# Side-chain swaps in an antibody Fv modelled against a YgiT-type zinc finger protein

The target is a YgiT-type zinc finger domain-containing protein from unclassified Bacteroidota, possibly a single domain of it.

Target sequence: MNGPTTSRNDADSSAACPYCPVGTLKPGTTTEVYERGGVTLVVKDIPAEVCWACGEAVTTEETVGRLEEMIAETERGGMGTGVRHFEPTTSASPAAA

Starting Fv, with the heavy (HC) and light (LC) chains each numbered sequentially: VH: EVQLVESGGGLVQPGGSLRLSCAASGFISRNDVIHWVRQAPGKGLEWVASIYRKDGTTSYADSVKGRFTISADTSKNTAYLQMNSLRAEDTAVYYCARNNRFSERGLYFPYWGQGTLVTVSS VL: DIQMTQSPSSLSASVGDRVTITCRASQSIGNNLAWYQQKPGKAPKLLIYSASRLYSGVPSRFSGSRSGTDFTLTISSLQPEDFATYYCQQVTYYSSTFGQGTKVEIK

This is the structural model for those sequences.
């Protein structure tokens, strides 16, 4: 295995996968499962960078924050198990910003 | 907001055992990794063990392999460190730390507990 | 295993000074390095991740940089609350290694 895969142009290059020795992260989507107590939420179509070798995915703090909101909504709704597609911020921040 | 509280520290004789607990609250994800990091009195930080909640994969520092076991109870959002065959050099404050592998900060530890003291002494 | 050699082990400085702390990796780790601040009796706090990215809520006087396997934490104008011990950290998916720490003391 060659050394680190960091390229000459680090600003725009695919990052080496932080979770395996051979892969790189590529734009894509992923499905994640969240569980707390008796509630399970499956969220599809989450924007992420996905490793071609090991399948691990990495997303932004903003996306994680939105996922936390979605799970909290599901818990308040009293659902036992749900499947949702990722929904960007529900409040229209552009108008307020 | 993630909060971590360690417990189970105390005084134990060499060769003894202790079980530490790390209770987590706030956002809970299967992509969370829970870590134990220890700090001997007056010394630096030493990573001890990690568990990836998604698949239960564990890893250990060489200094504790075969003696310590990390585990997690997803229904209680609690991780444990079972410490067996304790030695004087295991004396330290044991911190629980947590990251989320799905986050862009996924390698680094933004969330720490306040630590629990383990003293191994005759 | 990747070793992280941190220097200096301690330094004395005055409020307002520019402080520089260095961490060297024993092999290439790309930008996979973080900096933590720890005050006596407290848990570490994340300051910098991915070598140069400022963690949320951390004052802008803190910055990080990389040149090859050499990493630098800089405090541009030291404040009274910055007297602490600083650690670098690298993480692979196999393990994690901290530097030995740098204690920043008031002169």
């Amino acid at each position: 295995m060659n050394g680190p895969t960091t390229s000459r142009n680090d600003a725009d290059s695919s990052a080496a996968c932080p979770y395996c020795p051979v892969g790189t992260l590529k734009p894509g989507t992923t499905t994640e499962v969240y569980e707390r107590g008796g509630v399970t939420l499956v969220v599809k179509d989450i924007p992420a960078e996905v490793c071609w070798a090991c399948g691990e995915a990495v997303t932004t703090e903003e996306t994680v924050g939105r996922l936390e909101e979605m799970i909290a909504e599901t818990e308040r709704g009293g659902m036992g198990t749900g499947v949702r597609h990722f929904e960007p911020t529900t409040s229209a921040s552009p108008a307020a910003a | 907001e993630v909060q971590l509280v360690e417990s189970g520290g105390g005084l134990v004789q060499p060769g003894g055992s202790l079980r530490l607990s790390c209770a987590a609250s706030g956002f809970i994800s299967r992509n969370d990794v829970i870590h134990w990091v220890r700090q001997a009195p007056g010394k630096g930080l030493e990573w001890v063990a990690s568990i990836y909640r998604k698949d239960g994969t564990t890893s250990y520092a060489d200094s504790v392999k075969g003696r310590f076991t990390i585990s997690a109870d997803t229904s209680k959002n609690t991780a444990y460190l079972q410490m067996n065959s304790l030695r004087a050099e295991d004396t330290a404050v044991y911190y629980c730390a947590r990251n989320n592998r799905f986050s862009e900060r996924g390698l680094y530890f933004p969330y720490w507990g306040q630590g629990t003291l383990v003293t191994v002494s005759s | 295993d990747i070793q992280m050699t941190q220097s200096p082990s301690s330094l004395s400085a005055s409020v307002g000074d520019r402080v520089t702390i260095t961490c060297r990796a024993s092999q290439s780790i790309g930008n996979n390095l973080a900096w933590y601040q720890q005050k006596p009796g407290k848990a570490p706090k994340l300051l910098i991740y991915s070598a140069s990215r400022l963690y949320s809520g951390v004052p802008s006087r803190f910055s990080g940089s990389r040149s090859g396997t050499d990493f630098t934490l800089t405090i541009s104008s030291l404040q009274p609350e910055d007297f602490a011990t600083y650690y670098c950290q690298q993480v692979t998916y196999y393990s994690s290694t901290f530097g030995q720490g740098t204690k920043v003391e008031i002169k």

All structures and binding effects here are computed estimates, and confirming them would take experiments.

1. The first swap is HC R105N, in CDR-H3, where the arginine lies against the target's helical Glu61 and forms a salt bridge with it. Modelled in complex with the target, the variant is seemingly a stronger binder, and it becomes the parent sequence. The asparagine hydrogen-bonds to the same glutamate. A short, neutral partner may suit this spot because it has less flexibility to lose on binding.

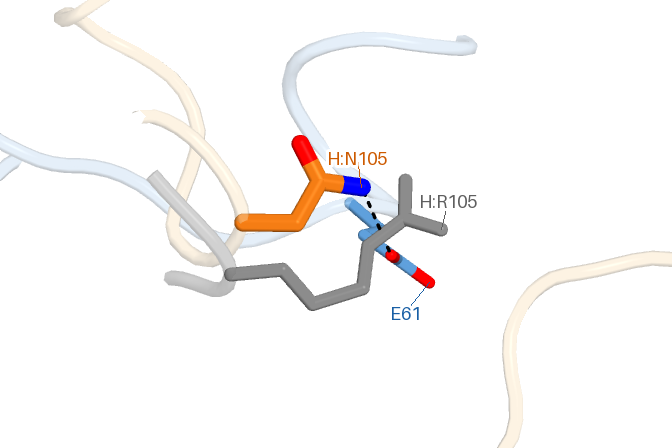
HC R105N beside target Glu61, with the old side chain in gray, the new one in orange and the target in blue. The close-ups each come from a single predicted structure, whose polar contacts are dashed; some don't hold up in repeat predictions, and the text doesn't count them.

2. HC N31R, in CDR-H1, replaces an asparagine that hydrogen-bonds to target Glu32. In the model, this swap appears to leave the Fv better at binding, and it is carried forward. The arginine forms salt bridges with target Glu32 and Glu56, both on strands. Its reach and charge probably suit this acidic patch, enough to outweigh the loss of HC Lys54's salt bridge to target Glu56.

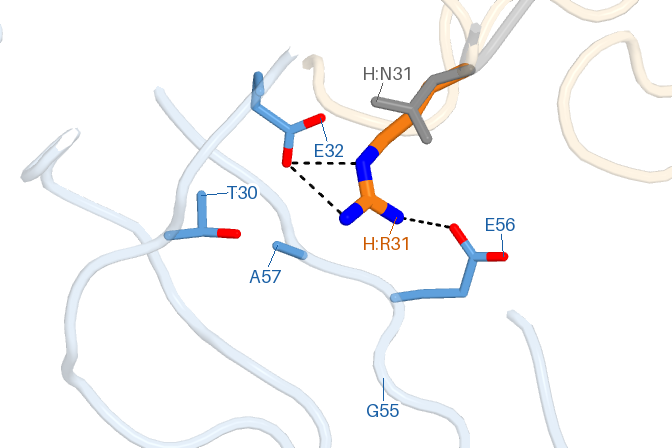
HC N31R with target Thr30, Glu32, Glu56 and Ala57.

3. HC F27H alters a CDR-H1 ring that rests against target Tyr34 and the helix residues Leu67, Glu68 and Ile71. Given this swap, the model expects essentially unaltered binding, so the parent sequence stays. Histidine keeps target Tyr34 and Ile71 and reaches Arg36, while giving up Leu67 and Glu68. A smaller, more polar ring can apparently do much the same job.

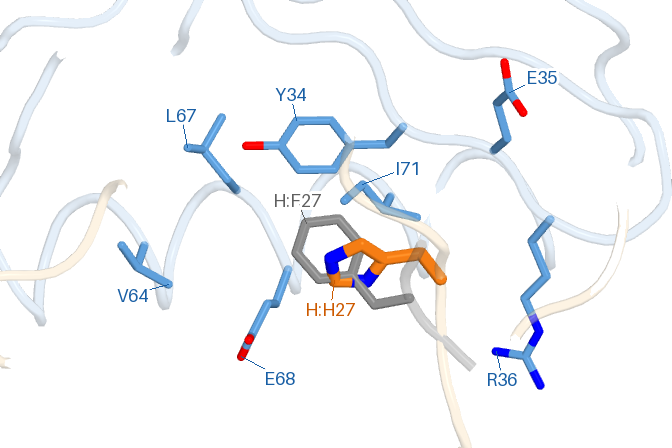
HC F27H among target Tyr34, Arg36, Leu67, Glu68 and Ile71.

4. HC S103I changes a CDR-H3 serine that only grazes target Tyr19, Val58, Thr59, Glu61 and Val64. This candidate is predicted to hold the target far less well than the parent sequence and is dropped. Isoleucine does settle against target Glu61 and Val64, but the Fv repositions, and HC Ile28 loses its main-chain hydrogen bond with target Glu35. The likely reading is that a bulky, branched residue fits here only by disturbing the wider interface.

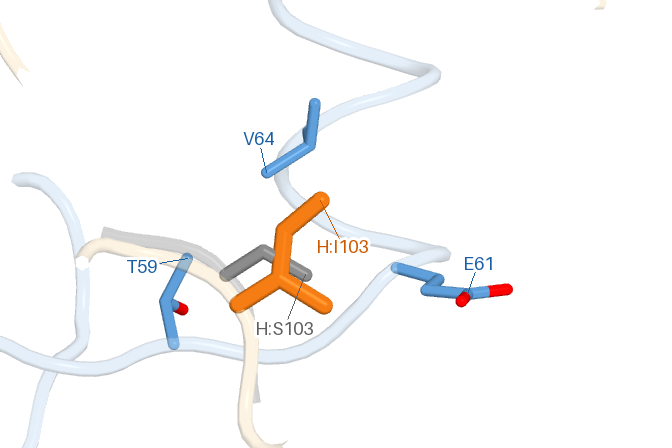
HC S103I near target Thr59, Glu61 and Val64.

5. HC F27D returns to the phenylalanine lying against target Tyr34, Leu67, Glu68 and Ile71. In predicted binding, the parent sequence has a large advantage and is retained. Aspartate merely brushes target Glu35, and HC Arg101 loses its salt bridge to target Glu56. A short carboxylate cannot cover the surface that a ring does, and the nearby target glutamates probably repel it.

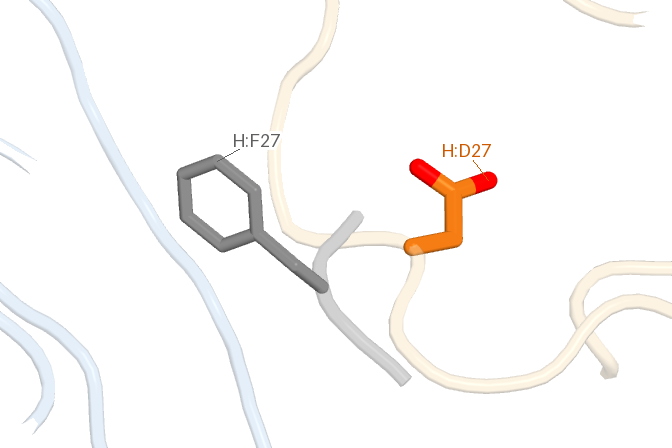
HC F27D, with the old binder laid onto the new pose and no target residue close enough to be drawn.

6. HC L107F, in CDR-H3, replaces a leucine that sits against the target's loop residues Pro18 and Tyr19. The computed verdict is that the swap destabilizes binding, and it is set aside. Phenylalanine keeps those contacts and adds Gly3 and Pro4 near the target's N-terminus. Holding a possibly mobile tail may be worth little, though the contacts do not really explain the loss.

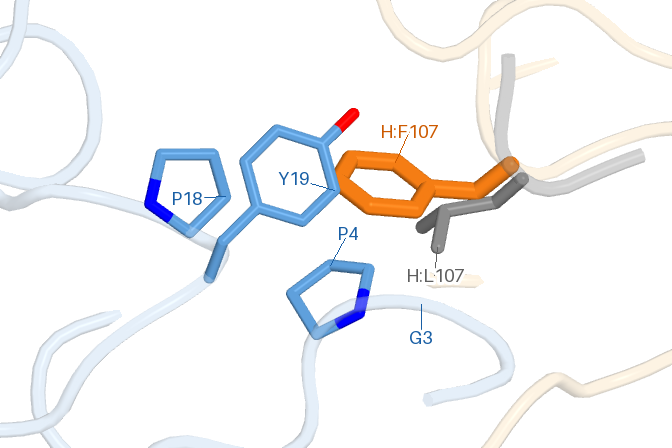
HC L107F with target Gly3, Pro4, Pro18 and Tyr19.

7. HC R30A trims a CDR-H1 arginine that leans on target Val33. In the modelled complex, the variant seems no different as a binder, and the parent sequence stands. Alanine makes only glancing contact with that valine, which suggests that the long side chain contributes little.

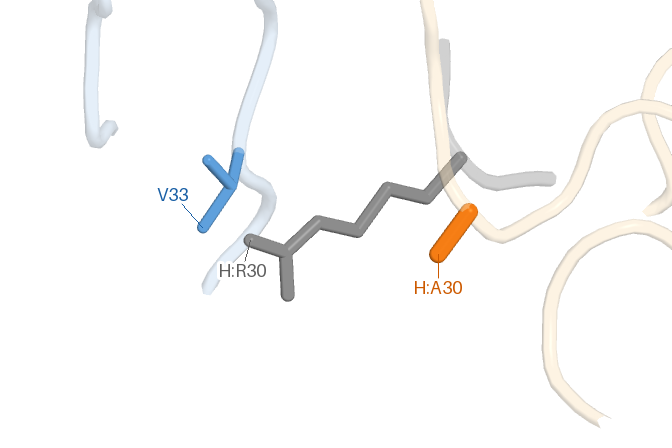
HC R30A beside target Val33.

8. HC F102Y adds a hydroxyl to a CDR-H3 ring surrounded by target Thr30, Glu32, Ile46, Ala48, Ala57, Val58, Thr59 and Leu67; the residue also pairs with the Thr59 backbone. In the model, the swap appears to worsen binding, and it is not kept. Tyrosine gains a hydrogen bond to the backbone of target Pro47, but the Fv shifts, and the links from HC Arg101 to target Glu56 and from HC Glu104 to the target Glu61 backbone disappear. The pocket may be too tight for a longer ring.

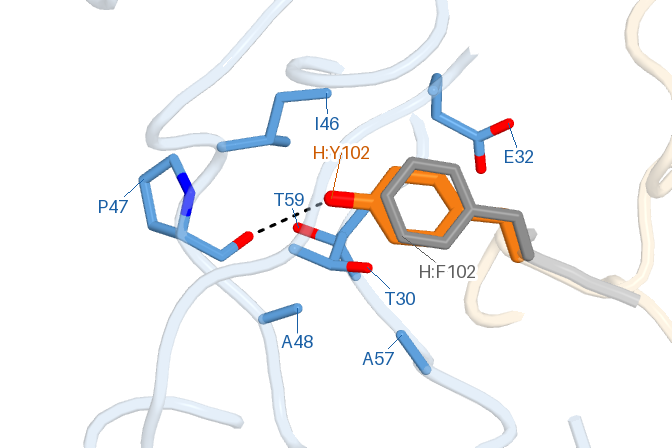
HC F102Y among target Thr30, Glu32, Ile46, Pro47, Ala48, Ala57 and Thr59.

9. HC S29T adds a methyl group to a CDR-H1 serine that touches target Tyr34. With this swap the model expects diminished binding, so the serine stays. Threonine touches the same tyrosine, and the contacts offer no explanation. Branching might strain the loop where it runs along the target's strand.

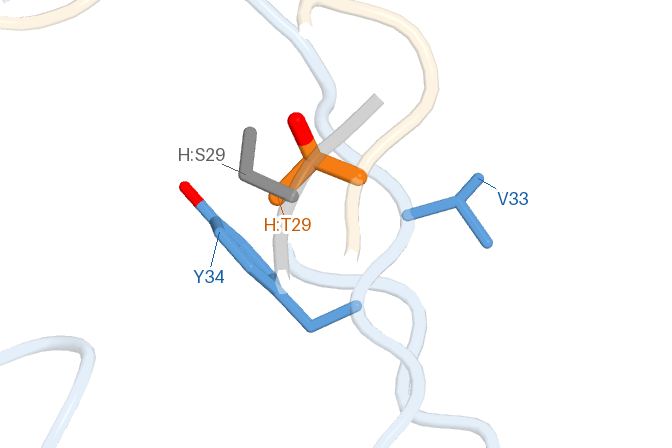
HC S29T next to target Val33 and Tyr34.

10. HC F102L revisits the phenylalanine in the pocket around target Ala57, Val58 and Thr59. This candidate is predicted to hold the target better than the parent sequence and takes its place. Leucine keeps target Glu32, Ala57, Val58 and the backbone pairing with Thr59, but releases Thr30, Ile46, Ala48 and Leu67. The Fv moves, and HC Phe27 trades target Glu68 for Glu35, Arg36 and Val39. That trade also occurs in candidates 6 and 7, so it is unlikely to explain the gain alone. More plausibly, a smaller hydrophobic residue seats more comfortably here.

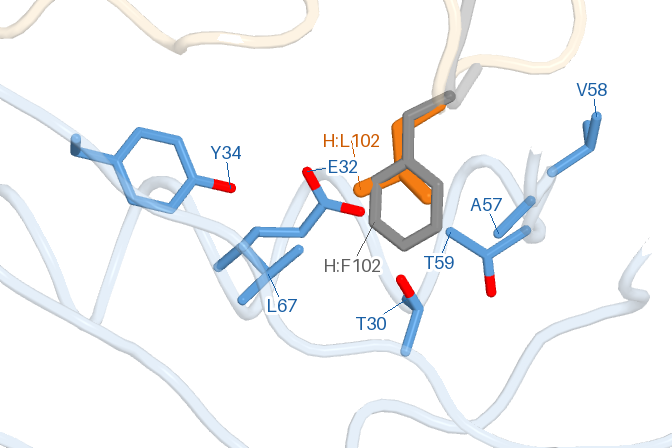
HC F102L with target Thr30, Glu32, Ala57, Val58, Thr59 and Leu67.

11. This candidate combines HC T57S, HC N99S, HC L107K and LC Y93G. HC Thr57 in CDR-H2 and HC Asn99 in CDR-H3 have no persistent contact with the target. HC Leu107 touches target Pro18 and Tyr19, while LC Tyr93, in CDR-L3, lies along target Tyr19, Cys20 and Pro21 and hydrogen-bonds to the Cys20 backbone. The predicted advantage goes to the variant, and all four swaps enter the parent sequence. The lysine hydrogen-bonds to the backbone of target Pro18, while the serines and glycine make no lasting contact. Elsewhere, HC Leu102 reaches target Val64 and HC Glu104 pairs with the target Thr59 backbone. CDR-H3 may be seating better, but no single swap can be credited.

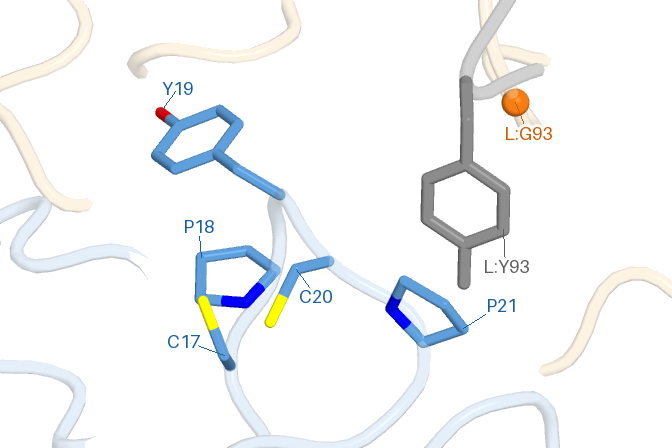
LC Y93G beside target Cys17, Pro18, Tyr19, Cys20 and Pro21.

12. HC R31F replaces the arginine that now bridges target Glu32 and Glu56 and hydrogen-bonds to the Ala57 backbone. The computed verdict is strongly destabilizing for binding, and the arginine is retained. Phenylalanine still lies against target Glu32 but makes none of the polar links. Together with candidate 2, this suggests that charge and hydrogen bonding matter here more than bulk.

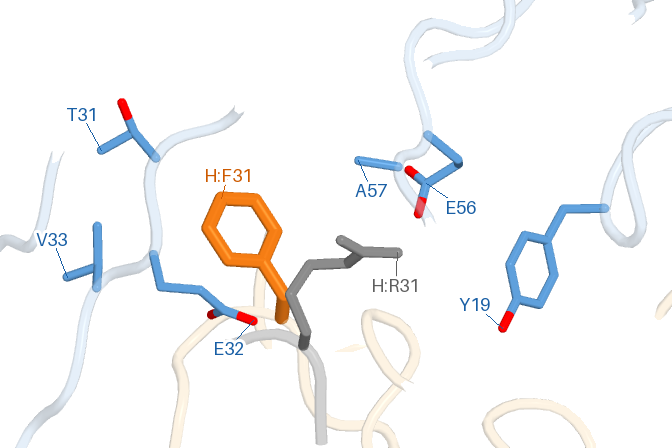
HC R31F with target Glu32, Val33, Glu56 and Ala57.

13. HC R30P changes an arginine that, in the current parent sequence, pairs with the backbone of target Val33 and forms a salt bridge with target Glu35. Modelled with the target, the variant is seemingly a weaker binder and is dropped. Proline only skims the valine, and HC Arg31 loses its bond to the target Ala57 backbone. Since alanine was tolerated earlier, the likely problem is proline's main chain, which is constrained and has no amide hydrogen to donate.

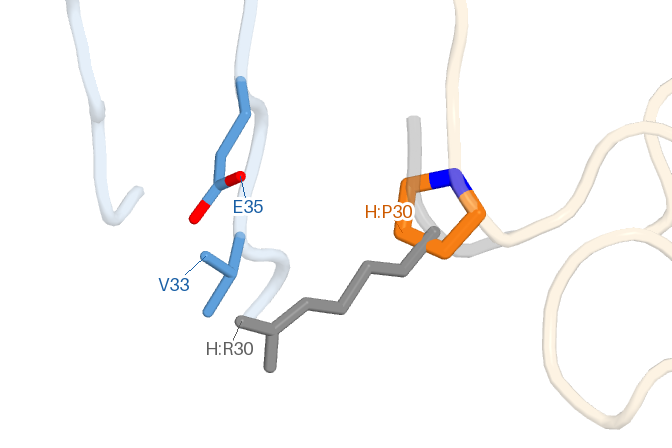
HC R30P beside target Val33 and Glu35.

14. HC F27K replaces a ring that now spans target Tyr34, Glu35, Arg36, Val39 and Leu41 on the strands and Ile71 and Glu75 on the helix. In the model, the swap appears to leave the Fv worse at binding, so the parent sequence is unchanged. Lysine keeps only target Tyr34 and Ile71, and HC Arg30 loses its backbone pairing with target Val33. With histidine tolerated and both charged residues unfavorable, this site seems to want a flat ring.

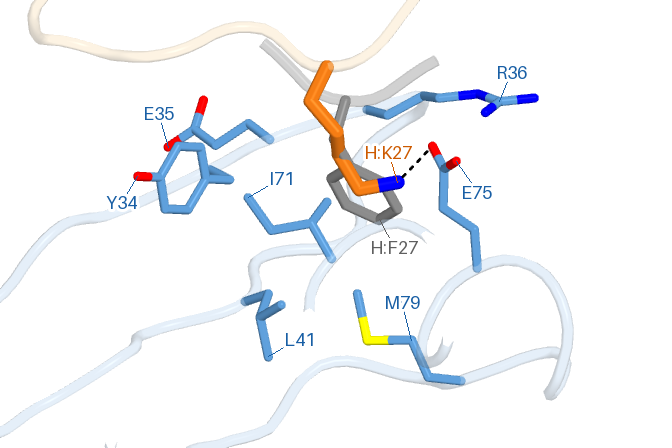
HC F27K among target Tyr34, Glu35, Arg36, Leu41, Ile71 and Glu75.

15. This candidate combines HC R30T, HC Y52H, HC L102R and HC S103L. In the parent sequence, HC Arg30 engages target Val33 and Glu35, and HC Tyr52, in CDR-H2, hydrogen-bonds to target Glu56. HC Leu102 fills the pocket by target Ala57 and Val58, and HC Ser103 lightly touches the region around target Thr59. Given these swaps, the model expects greatly diminished binding, and none is kept. The threonine preserves the backbone pairing, but the histidine loses target Glu56. The new arginine leaves target Ala57 and Val58 and bonds to Glu32 and Tyr34, while the new leucine presses on target Thr60, Glu61 and Val64. HC Glu104 loses its pairing with target Thr59. Lost hydrophobic packing, crowding and a weaker grip on target Glu56 could all contribute, but their effects cannot be separated.

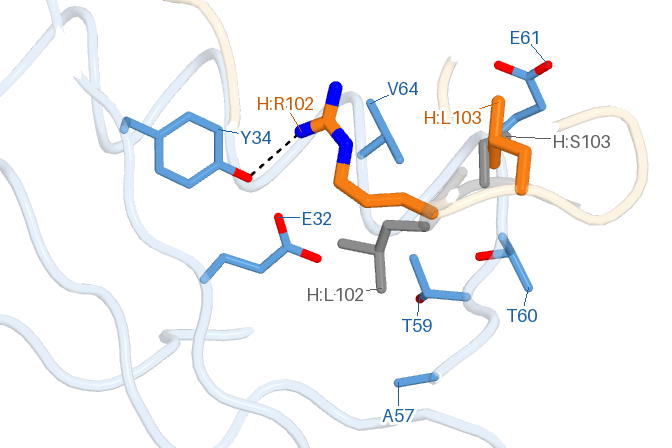
HC L102R and HC S103L with target Glu32, Tyr34, Ala57, Thr59, Thr60, Glu61 and Val64.

16. LC G30Y puts a side chain on a CDR-L1 glycine that has no regular contact with the target. This candidate is predicted to hold the target about as well as the parent sequence and is not adopted. Tyrosine reaches target Ala11 and Asp12, near the N-terminus. As in candidate 6, extra contact with this possibly flexible stretch brings no evident benefit.

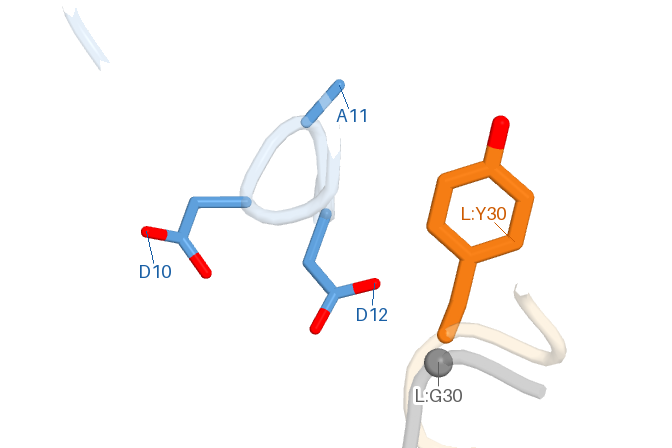
LC G30Y near target Asp10, Ala11 and Asp12.

17. HC R30T, on its own, replaces the arginine that pairs with the target Val33 backbone and bridges to target Glu35. The comparison of predicted binding is roughly a tie, and the parent sequence stays. Threonine loses the salt bridge but keeps the backbone hydrogen bond. The side chain here therefore looks largely dispensable, and this swap alone is unlikely to account for the loss in candidate 15.

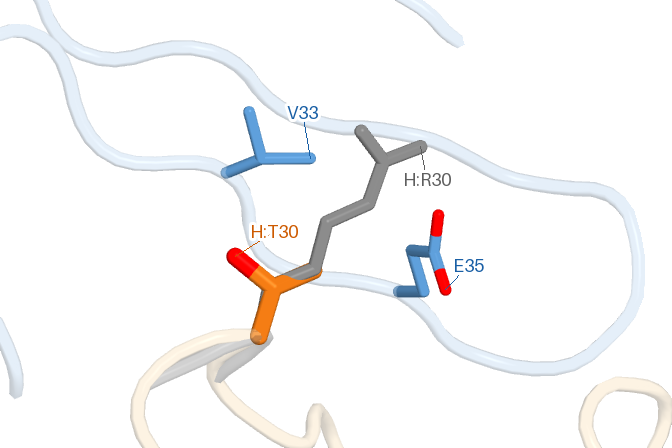
HC R30T beside target Val33 and Glu35.

The best design overall is candidate 11, which carries HC N31R, T57S, N99S, F102L, R105N and L107K, plus LC Y93G. It is predicted to bind far better than the starting Fv, and its interface is modelled with confidence.

Final sequence: VH: EVQLVESGGGLVQPGGSLRLSCAASGFISRRDVIHWVRQAPGKGLEWVASIYRKDGSTSYADSVKGRFTISADTSKNTAYLQMNSLRAEDTAVYYCARSNRLSENGKYFPYWGQGTLVTVSS VL: DIQMTQSPSSLSASVGDRVTITCRASQSIGNNLAWYQQKPGKAPKLLIYSASRLYSGVPSRFSGSRSGTDFTLTISSLQPEDFATYYCQQVTGYSSTFGQGTKVEIK

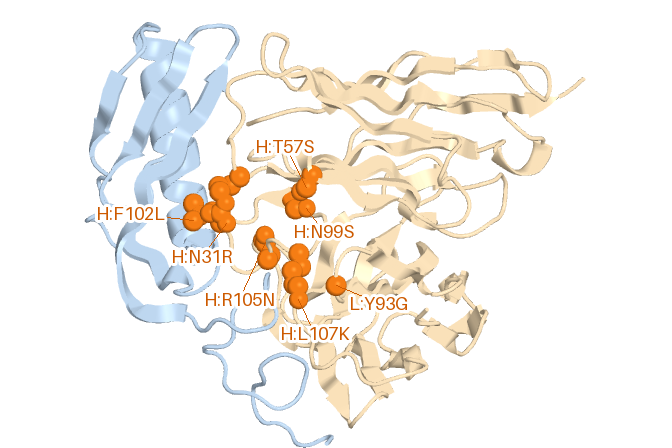
The whole final complex, with the target in pale blue, the binder in pale orange and the side chains that differ from the start as orange spheres.

Against this target, the predictions favor an interface carried mainly by CDR-H1 and CDR-H3, each hydrogen-bonded to the target's backbone. In CDR-H1, they favor a ring at HC position 27, between the target's strands and helix, and serine over threonine at HC 29. HC 30 accepts arginine, alanine or threonine, but not proline. Arginine is preferred at HC 31, facing target Glu32 and Glu56. HC Tyr52, HC Lys54 and HC Arg101 also converge on target Glu56, although none was tested alone.

In CDR-H3, the predictions favor leucine over an aromatic ring at HC 102, a small residue at HC 103, and asparagine over arginine at HC 105, opposite target Glu61. Lysine at HC 107 and glycine at LC 93 are supported only as part of a combination. The swaps to avoid are those that put a charge at HC 27, strip the charge from HC 31, or add bulk at HC 102, 103 or 107. New contacts, particularly with the target's N-terminal stretch, are no guarantee of better predicted binding.